Designing a minibinder against a beta helix protein

How can a small protein cover exposed hydrophobic side chains while also satisfying the charged groups between them? That is the problem posed by this site on a right-handed beta helix domain-containing protein from a Desulfobacterales bacterium. Its strands and loops mix tyrosines, leucines and methionine with arginines, lysines and aspartates. All structures here are computed, so every effect on binding is a prediction rather than a measurement.

The target, possibly one domain of the protein: MGPPLETVAKPVIRNNVVYDNHGPGIANGSNSAALVTDNETFDNQFPGASDEDRDAPGISVREYGRPVIENNLCYRNGAGIGGINLDSNDQALIIRKNLLCYNRRAGIRLKGIGRAKTDIKTVIEKNKVYGNLKAGVRLLKIDRVNIMHNTIFDNMKAGINLSNVDEAIIRDNEIYGNVTAGMRLLNVPSVVVKGNRIYGNLTTGIDLIRWQDQ

The starting 72-residue binder: MIELNEEQKDELIRVQAKMAGLSEEDQEQFFKELKEVLEEAGPDADFTRLLVHYLASFMNRKGLFDPNDDSF

A model of the two together, with the target as the first chain:
Amino acid sequence: MGPPLETVAKPVIRNNVVYDNHGPGIANGSNSAALVTDNETFDNQFPGASDEDRDAPGISVREYGRPVIENNLCYRNGAGIGGINLDSNDQALIIRKNLLCYNRRAGIRLKGIGRAKTDIKTVIEKNKVYGNLKAGVRLLKIDRVNIMHNTIFDNMKAGINLSNVDEAIIRDNEIYGNVTAGMRLLNVPSVVVKGNRIYGNLTTGIDLIRWQDQ
Amino acid sequence: MIELNEEQKDELIRVQAKMAGLSEEDQEQFFKELKEVLEEAGPDADFTRLLVHYLASFMNRKGLFDPNDDSF
């Protein structure tokens, strides 16, 4: 567990144009509580980008980090916003009001570290997520997530794809035109799906898969 | 939405086809076919929707599309 938020430096990364870098555009550190706002990140990728698991995000998060990532434009990166070794955070990682498009992976791509006891929390709200080559929002091994008020459309996979997420609230989103499902939920034992508009996706609207307690 | 000029649209089409795993031959075929679709649809057509949906259709014809792929 990282230090309490009140004792952590809160850098501000604002109004930058970050592109053609050979790694993530903006990389948040292990215990960052940064405000990352109003940035444009594009065309960031690792040299010889054949590593499918570590394609460079436009903005990355790792381990105990819980920045506020808001009002950014991220396109033609690996993930728009991504992190693969997320661990317990003392406050939720907040991703809001971003425009995430035309990325080579999901618009938002987050994976927990996979320890037996974690408390990894994120809020994903008011984002516009479209034209990504994978899902709009792809989460794996995240303990709790709220996904609300997003517009998620025309992604090459599902709009929202969750796997092994303990608790999810998915509400008041507009999810359309995605190439597979509106949402795919695999092993999400405590989920509320409410008030969404889910239409014009090329397969199922809501696909509930392998519920272990059902 | 990002506004794209014609050069940026052409580049996006090529990048998306390449990252989707199409062979170089299929990338050129896809580009040509999509340009024809866009021409027929006219200037008011939704570029992003046509790009994404036509790419999915093209991949399906090539046996490359798996709607159940949950890979991270």

Each round mutates the current lead, initially this starting binder, and is judged against it.

Round 1. Q: What is the expected binding outcome of T48K with D69W? A: Binding is likely much impaired, and the pair is dropped. In the binder's helix 3, T48 hydrogen-bonds to target Y102 and packs against Y102 and Y130. In its C-terminal loop, D69 forms a salt bridge with target K157. The variant has no reliable placement on the target, so neither mutation can be singled out.

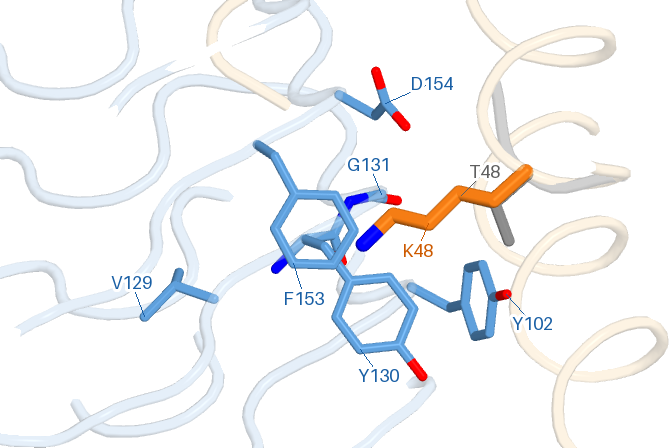
T48K, overlaid on the earlier design's pose near target Y102, Y130 and D154, with the old side chain gray, the new one orange and target residues blue. Here and below, any dashes link polar atoms that lie close in one sampled model; only those that persist from model to model count as bonds in the text.

Round 2. Q: Do Q16Y and T48Y favour or disfavour binding? A: They are predicted to disfavour it, so the current lead stays. On helix 1, Y16 keeps glutamine's contact with target L133 and its hydrogen bond to the G131 backbone, and adds packing on Y102. Y48, however, loses the hydrogen bond to target Y102 and the contact with Y130, while binder I2 leaves target L73, Y75 and C101. Two new rings against one tyrosine may crowd the patch.

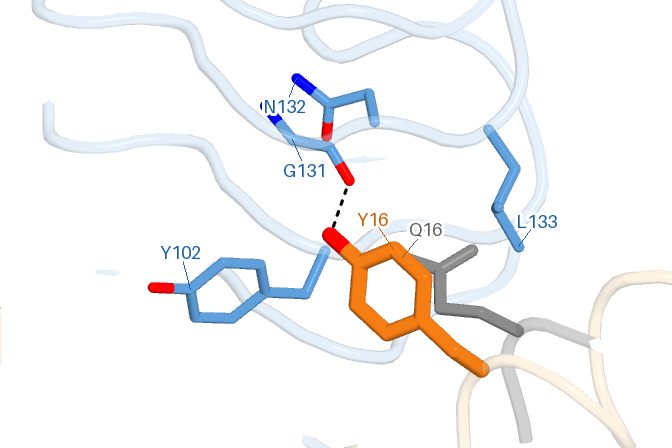
Q16Y beside target Y102, G131 and L133.

Round 3. Q: Before V52M and A56H go on the order sheet, do they hurt binding? A: Yes, predicted binding suffers badly, and they are discarded. On helix 3, V52 rests against target D154 and M156, and A56 against V179. The model cannot place the variant with confidence. Both replacements are larger, so this helix face may lack room.

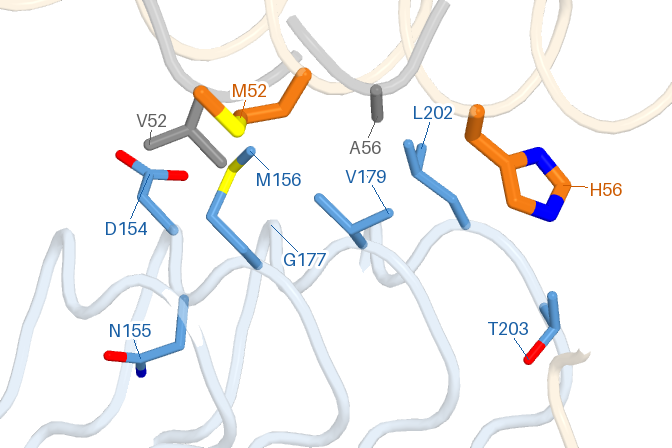
V52M and A56H near target D154, M156 and V179.

Round 4. Q: How do A56I and D70K change binding? A: They are expected to erode it severely and are not kept. Binder D70 forms a salt bridge with target R184 and hydrogen-bonds to N161 and, through its backbone, to R138. No dependable complex emerges. Lysine would bring positive charge to two arginines, and isoleucine adds bulk against target V179. Either could be responsible.

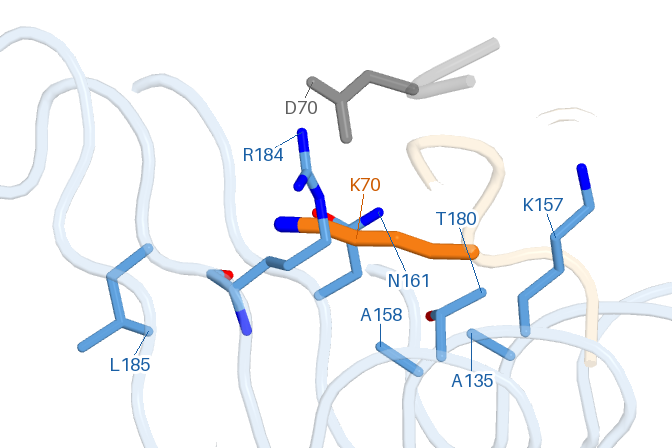
D70K, overlaid on the earlier design's pose near target N161 and R184.

Round 5. Q: How are L4Y and M19I expected to compare with the current lead? A: Binding is likely far weaker, so nothing carries forward. L4, in the binder's N-terminal loop, packs on target Y102, and M19, in helix 1, lies against target R104 and L133. The variant's position is uncertain. Branched isoleucine may lack methionine's flexible reach, but the old contacts do not settle the cause.

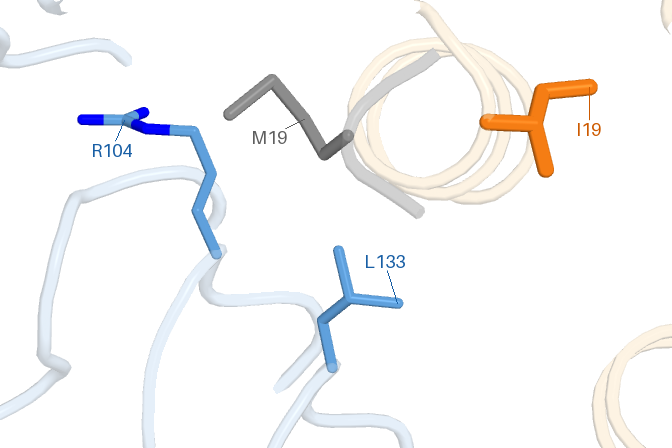
M19I, overlaid on the earlier design's pose beside target R104 and L133.

Round 6. Q: Does the pair A56Y and F72Q favour binding or disfavour it? A: It strongly disfavours predicted binding and is set aside. The binder's terminal F72 nestles among target I84, L110, L140, R109, K111 and R138, whose aliphatic portions suit an aromatic ring. No convincing binding mode is found. Polar glutamine probably fills that space poorly, though another enlargement of A56 could also contribute.

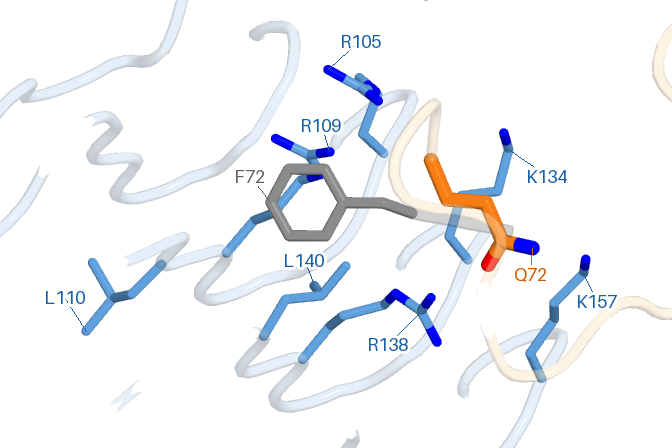
F72Q among target R109, L110, R138 and L140.

Round 7. Q: Would ordering M1K with D70R cost any binding? A: Yes, the predicted cost is large, and the current lead stands. Binder M1 packs on the rings of target Y130 and F153, and D70 pairs with target R184. The variant has no trustworthy fit. Charging a hydrophobic contact and setting arginine against arginine are both plausible liabilities.

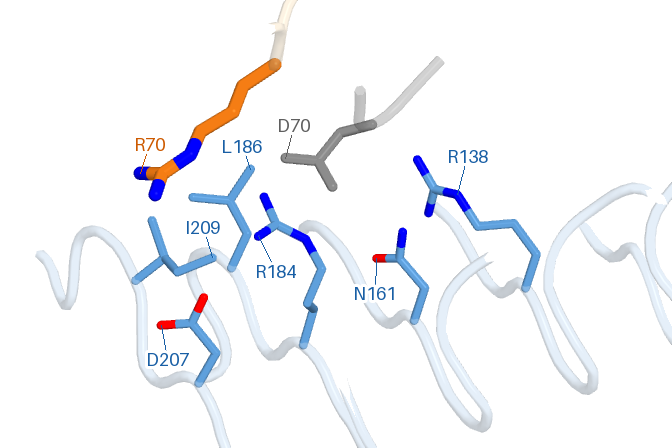
D70R, overlaid on the earlier design's pose near target R138, N161 and R184.

Round 8. Q: What do A20K and V52L do to binding? A: They erode it sharply in the model and are rejected. A20, on helix 1, only grazes target L133, while V52 packs on target D154 and M156. Again the complex cannot be placed reliably. Both V52 replacements are longer than valine, which suggests a tight space, although neither is tested alone.

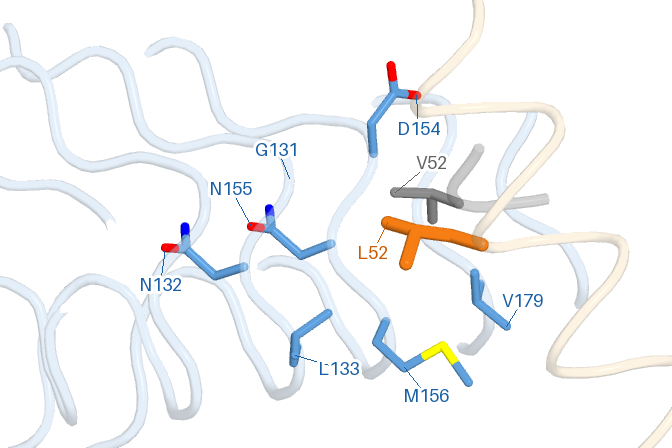
V52L near target G131, D154 and M156.

Round 9. Q: What binding outcome is expected for R49L with D70N? A: Binding is likely greatly impaired, so the pair is dropped. R49, on helix 3, packs against target D154 and forms a salt bridge with it. The variant yields no credible pose. Leucine would leave that carboxylate without its polar partner, whereas asparagine gives up the charge facing target R184 but can still hydrogen-bond. This round cannot separate the two.

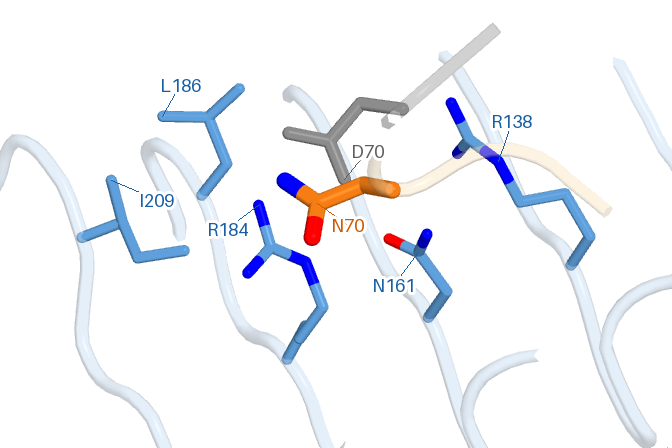
D70N, overlaid on the earlier design's pose near target R138, N161 and R184.

Round 10. Q: Do D69E and D70N favour or disfavour binding? A: They are predicted to favour it strongly, and this design becomes the current lead. The longer E69 trades the salt bridge with target K157 for hydrogen bonds to N161 and T180 and packing on R184. N70 keeps the backbone bond to target R138 and hydrogen-bonds to R184, but lets go of N161. Helix 1 also gains contact with target R76, while binder L4 leaves Y102. The loop seems to find a better hydrogen-bonding arrangement, with credit belonging to the pair. Since D70N is tolerated here, R49L becomes the likelier culprit in round 9.

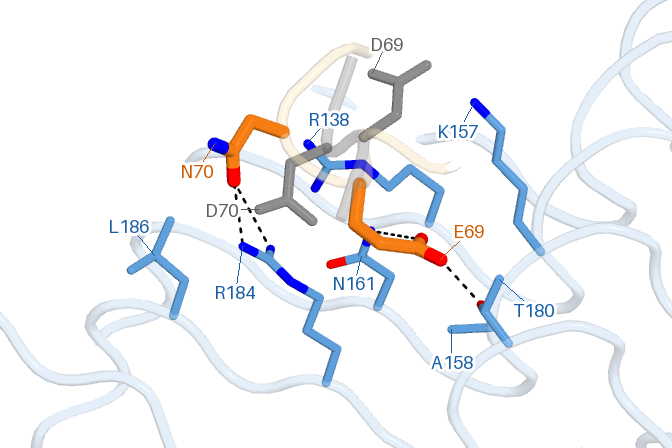
D69E and D70N among target R138, K157, N161, T180 and R184.

Round 11. Q: Before ordering Q16M with F65Y, should we expect binding to suffer? A: No, they are predicted to help, and both join the current lead. M16 gives up the hydrogen bond to the target G131 backbone but still packs on Y102 and L133, hydrophobic neighbours that suit methionine. In the C-terminal loop, Y65 keeps phenylalanine's contact with target M156, adds packing on K157 and hydrogen-bonds to the M156 backbone. That added hydroxyl is a plausible source of the gain, though the mutations are not separated.

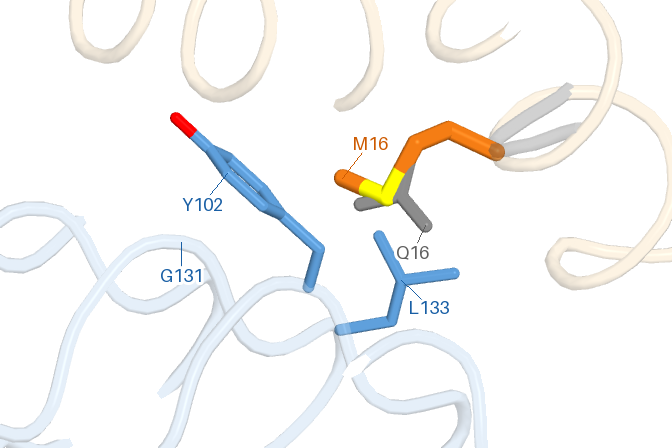
Q16M beside target Y102, G131 and L133.

Round 12. Q: How do L12M and D66N alter binding? A: They leave predicted binding about as it is and are not adopted. On helix 1, M12 packs on target R76 and Y102 just as leucine does. N66 keeps its bond to target K157, which uses the binder's backbone and so presumably depends little on the side chain. Nearby, binder N70 gains hydrogen bonds while E69 loses some.

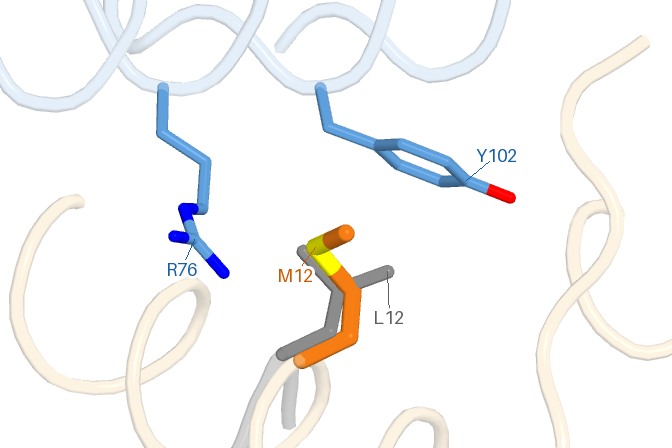
L12M against target R76 and Y102.

Round 13. Q: What is the expected result of P67Q with E69D? A: Binding is likely comparable, and the current lead is retained. Binder position 67 only brushes the target with either residue. The shorter D69 loses glutamate's contacts with target A158, N161, T180 and R184, but binder N70 picks up hydrogen bonds to target N161 and S163. This may compensate, and it cautions against crediting E69 alone for round 10.

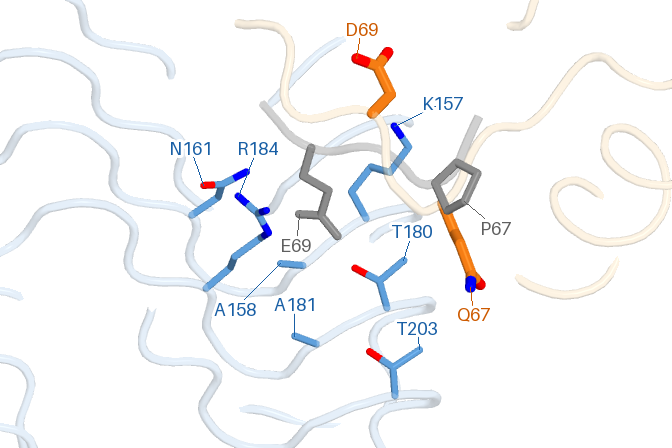
E69D and P67Q near target K157, N161, T180 and R184.

Round 14. Q: Are A20P and Y65E favourable or unfavourable for binding? A: They are predicted to be very unfavourable and are discarded. Binder A20 scarcely meets target L133, but proline could distort helix 1. Glutamate removes the Y65 ring that packs on target M156 and K157. With no reliable model of the complex, both explanations remain open.

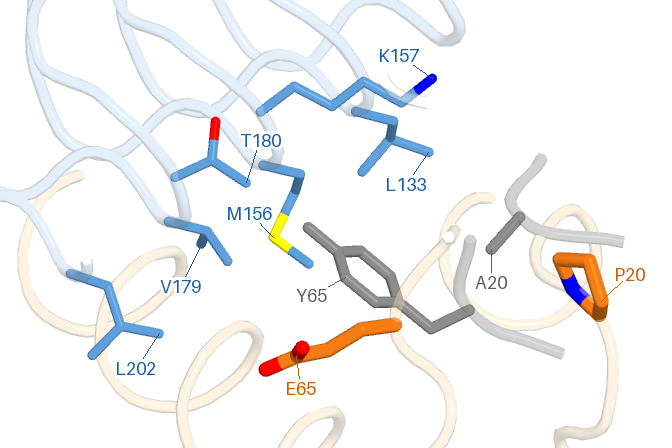
Y65E and A20P with target L133, M156 and K157.

Round 15. Q: Would putting E11H and T48M on the order sheet hurt binding? A: Yes, predicted binding suffers heavily, so neither is kept. On helix 1, H11 loses glutamate's salt bridge with target R76, and binder L12 loses contact with R76 too. M48 packs on target Y102, Y130 and G131 but lacks threonine's hydrogen bond to Y102. Extra packing apparently does not replace these polar interactions. All three T48 replacements fare poorly, though always alongside another mutation.

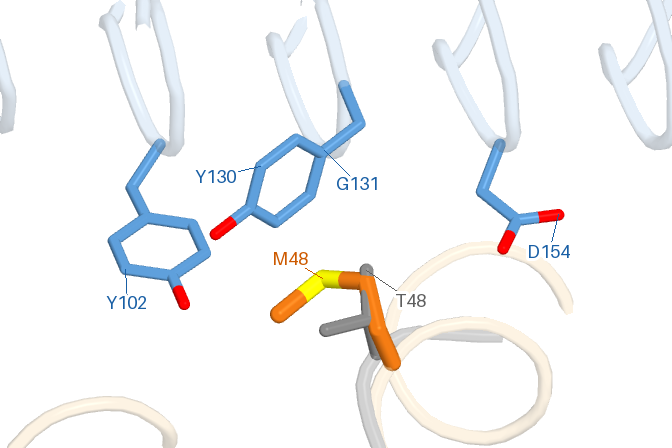
T48M near target Y102, Y130 and G131.

Round 16. Q: How does binding change with M1I and R49Q? A: It is expected to stay much the same, and the current lead remains. Binder I1 covers target Y130 and F153 as methionine does. Q49 replaces the salt bridge to target D154 with a hydrogen bond, suggesting that a neutral polar partner is enough.

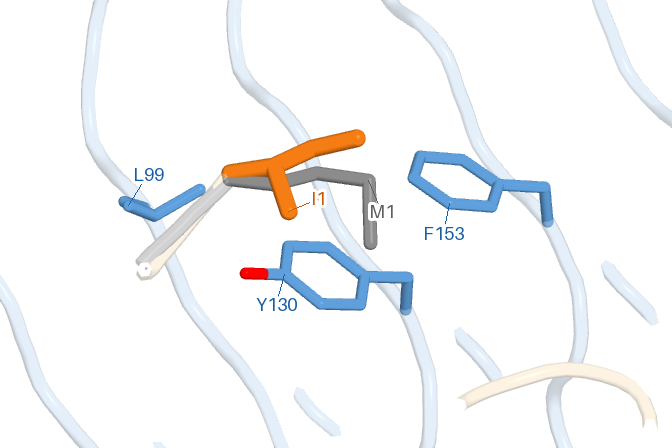
M1I beside target L99, Y130 and F153.

Round 17. Q: What outcome is expected from R49N with S71V? A: Binding is likely similar, so the pair is not carried forward. Binder N49 also hydrogen-bonds to target D154, reinforcing the idea that polarity matters more than charge there. In the C-terminal loop, V71 loses the backbone hydrogen bond to target R138 at little apparent cost.

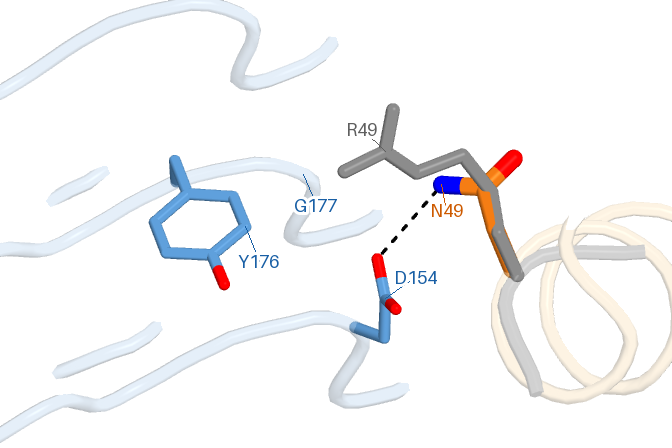
R49N near target D154, Y176 and G177.

The best design is the one from round 11, carrying Q16M, F65Y, D69E and D70N. It is predicted to bind far better than the start, with a confidently modelled interface.

Its sequence: MIELNEEQKDELIRVMAKMAGLSEEDQEQFFKELKEVLEEAGPDADFTRLLVHYLASFMNRKGLYDPNENSF

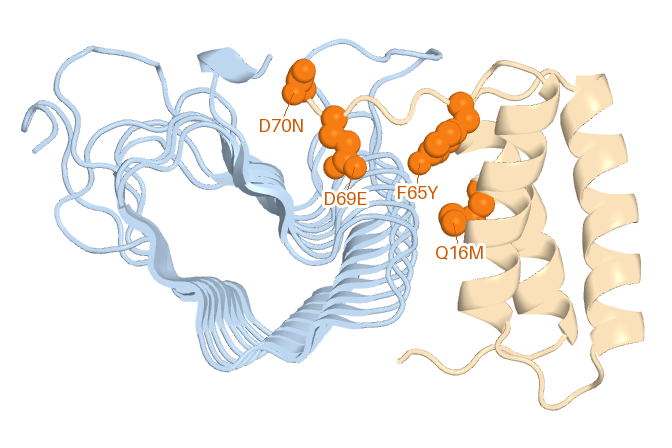
The final complex, with the target pale blue, the binder pale orange and side chains that differ from the start as orange spheres.

What does this target want from a binder? Because the mutations come in pairs, preferences at single positions are inferences. On the binder's N-terminal stretch and helix 1, the predictions favour hydrophobic side chains at 1, 12, 16 and 19, covering target Y130, F153, Y102 and L133, with E11 facing target R76. On helix 3, they favour threonine at 48 for target Y102, a hydrogen-bond donor at 49 for D154, and small residues at 52 and 56 against M156 and V179. In the C-terminal loop, they favour tyrosine at 65 on target M156 and K157, an acidic residue at 69 with asparagine at 70 near N161 and R184, and phenylalanine at 72 against L110 and L140.

The predictions argue against added bulk at binder positions 48, 52 and 56, positive charge at 70, lysine at 1, lysine or proline at 20, loss of the rings at 65 and 72, and leaving target D154 or R76 without a polar partner.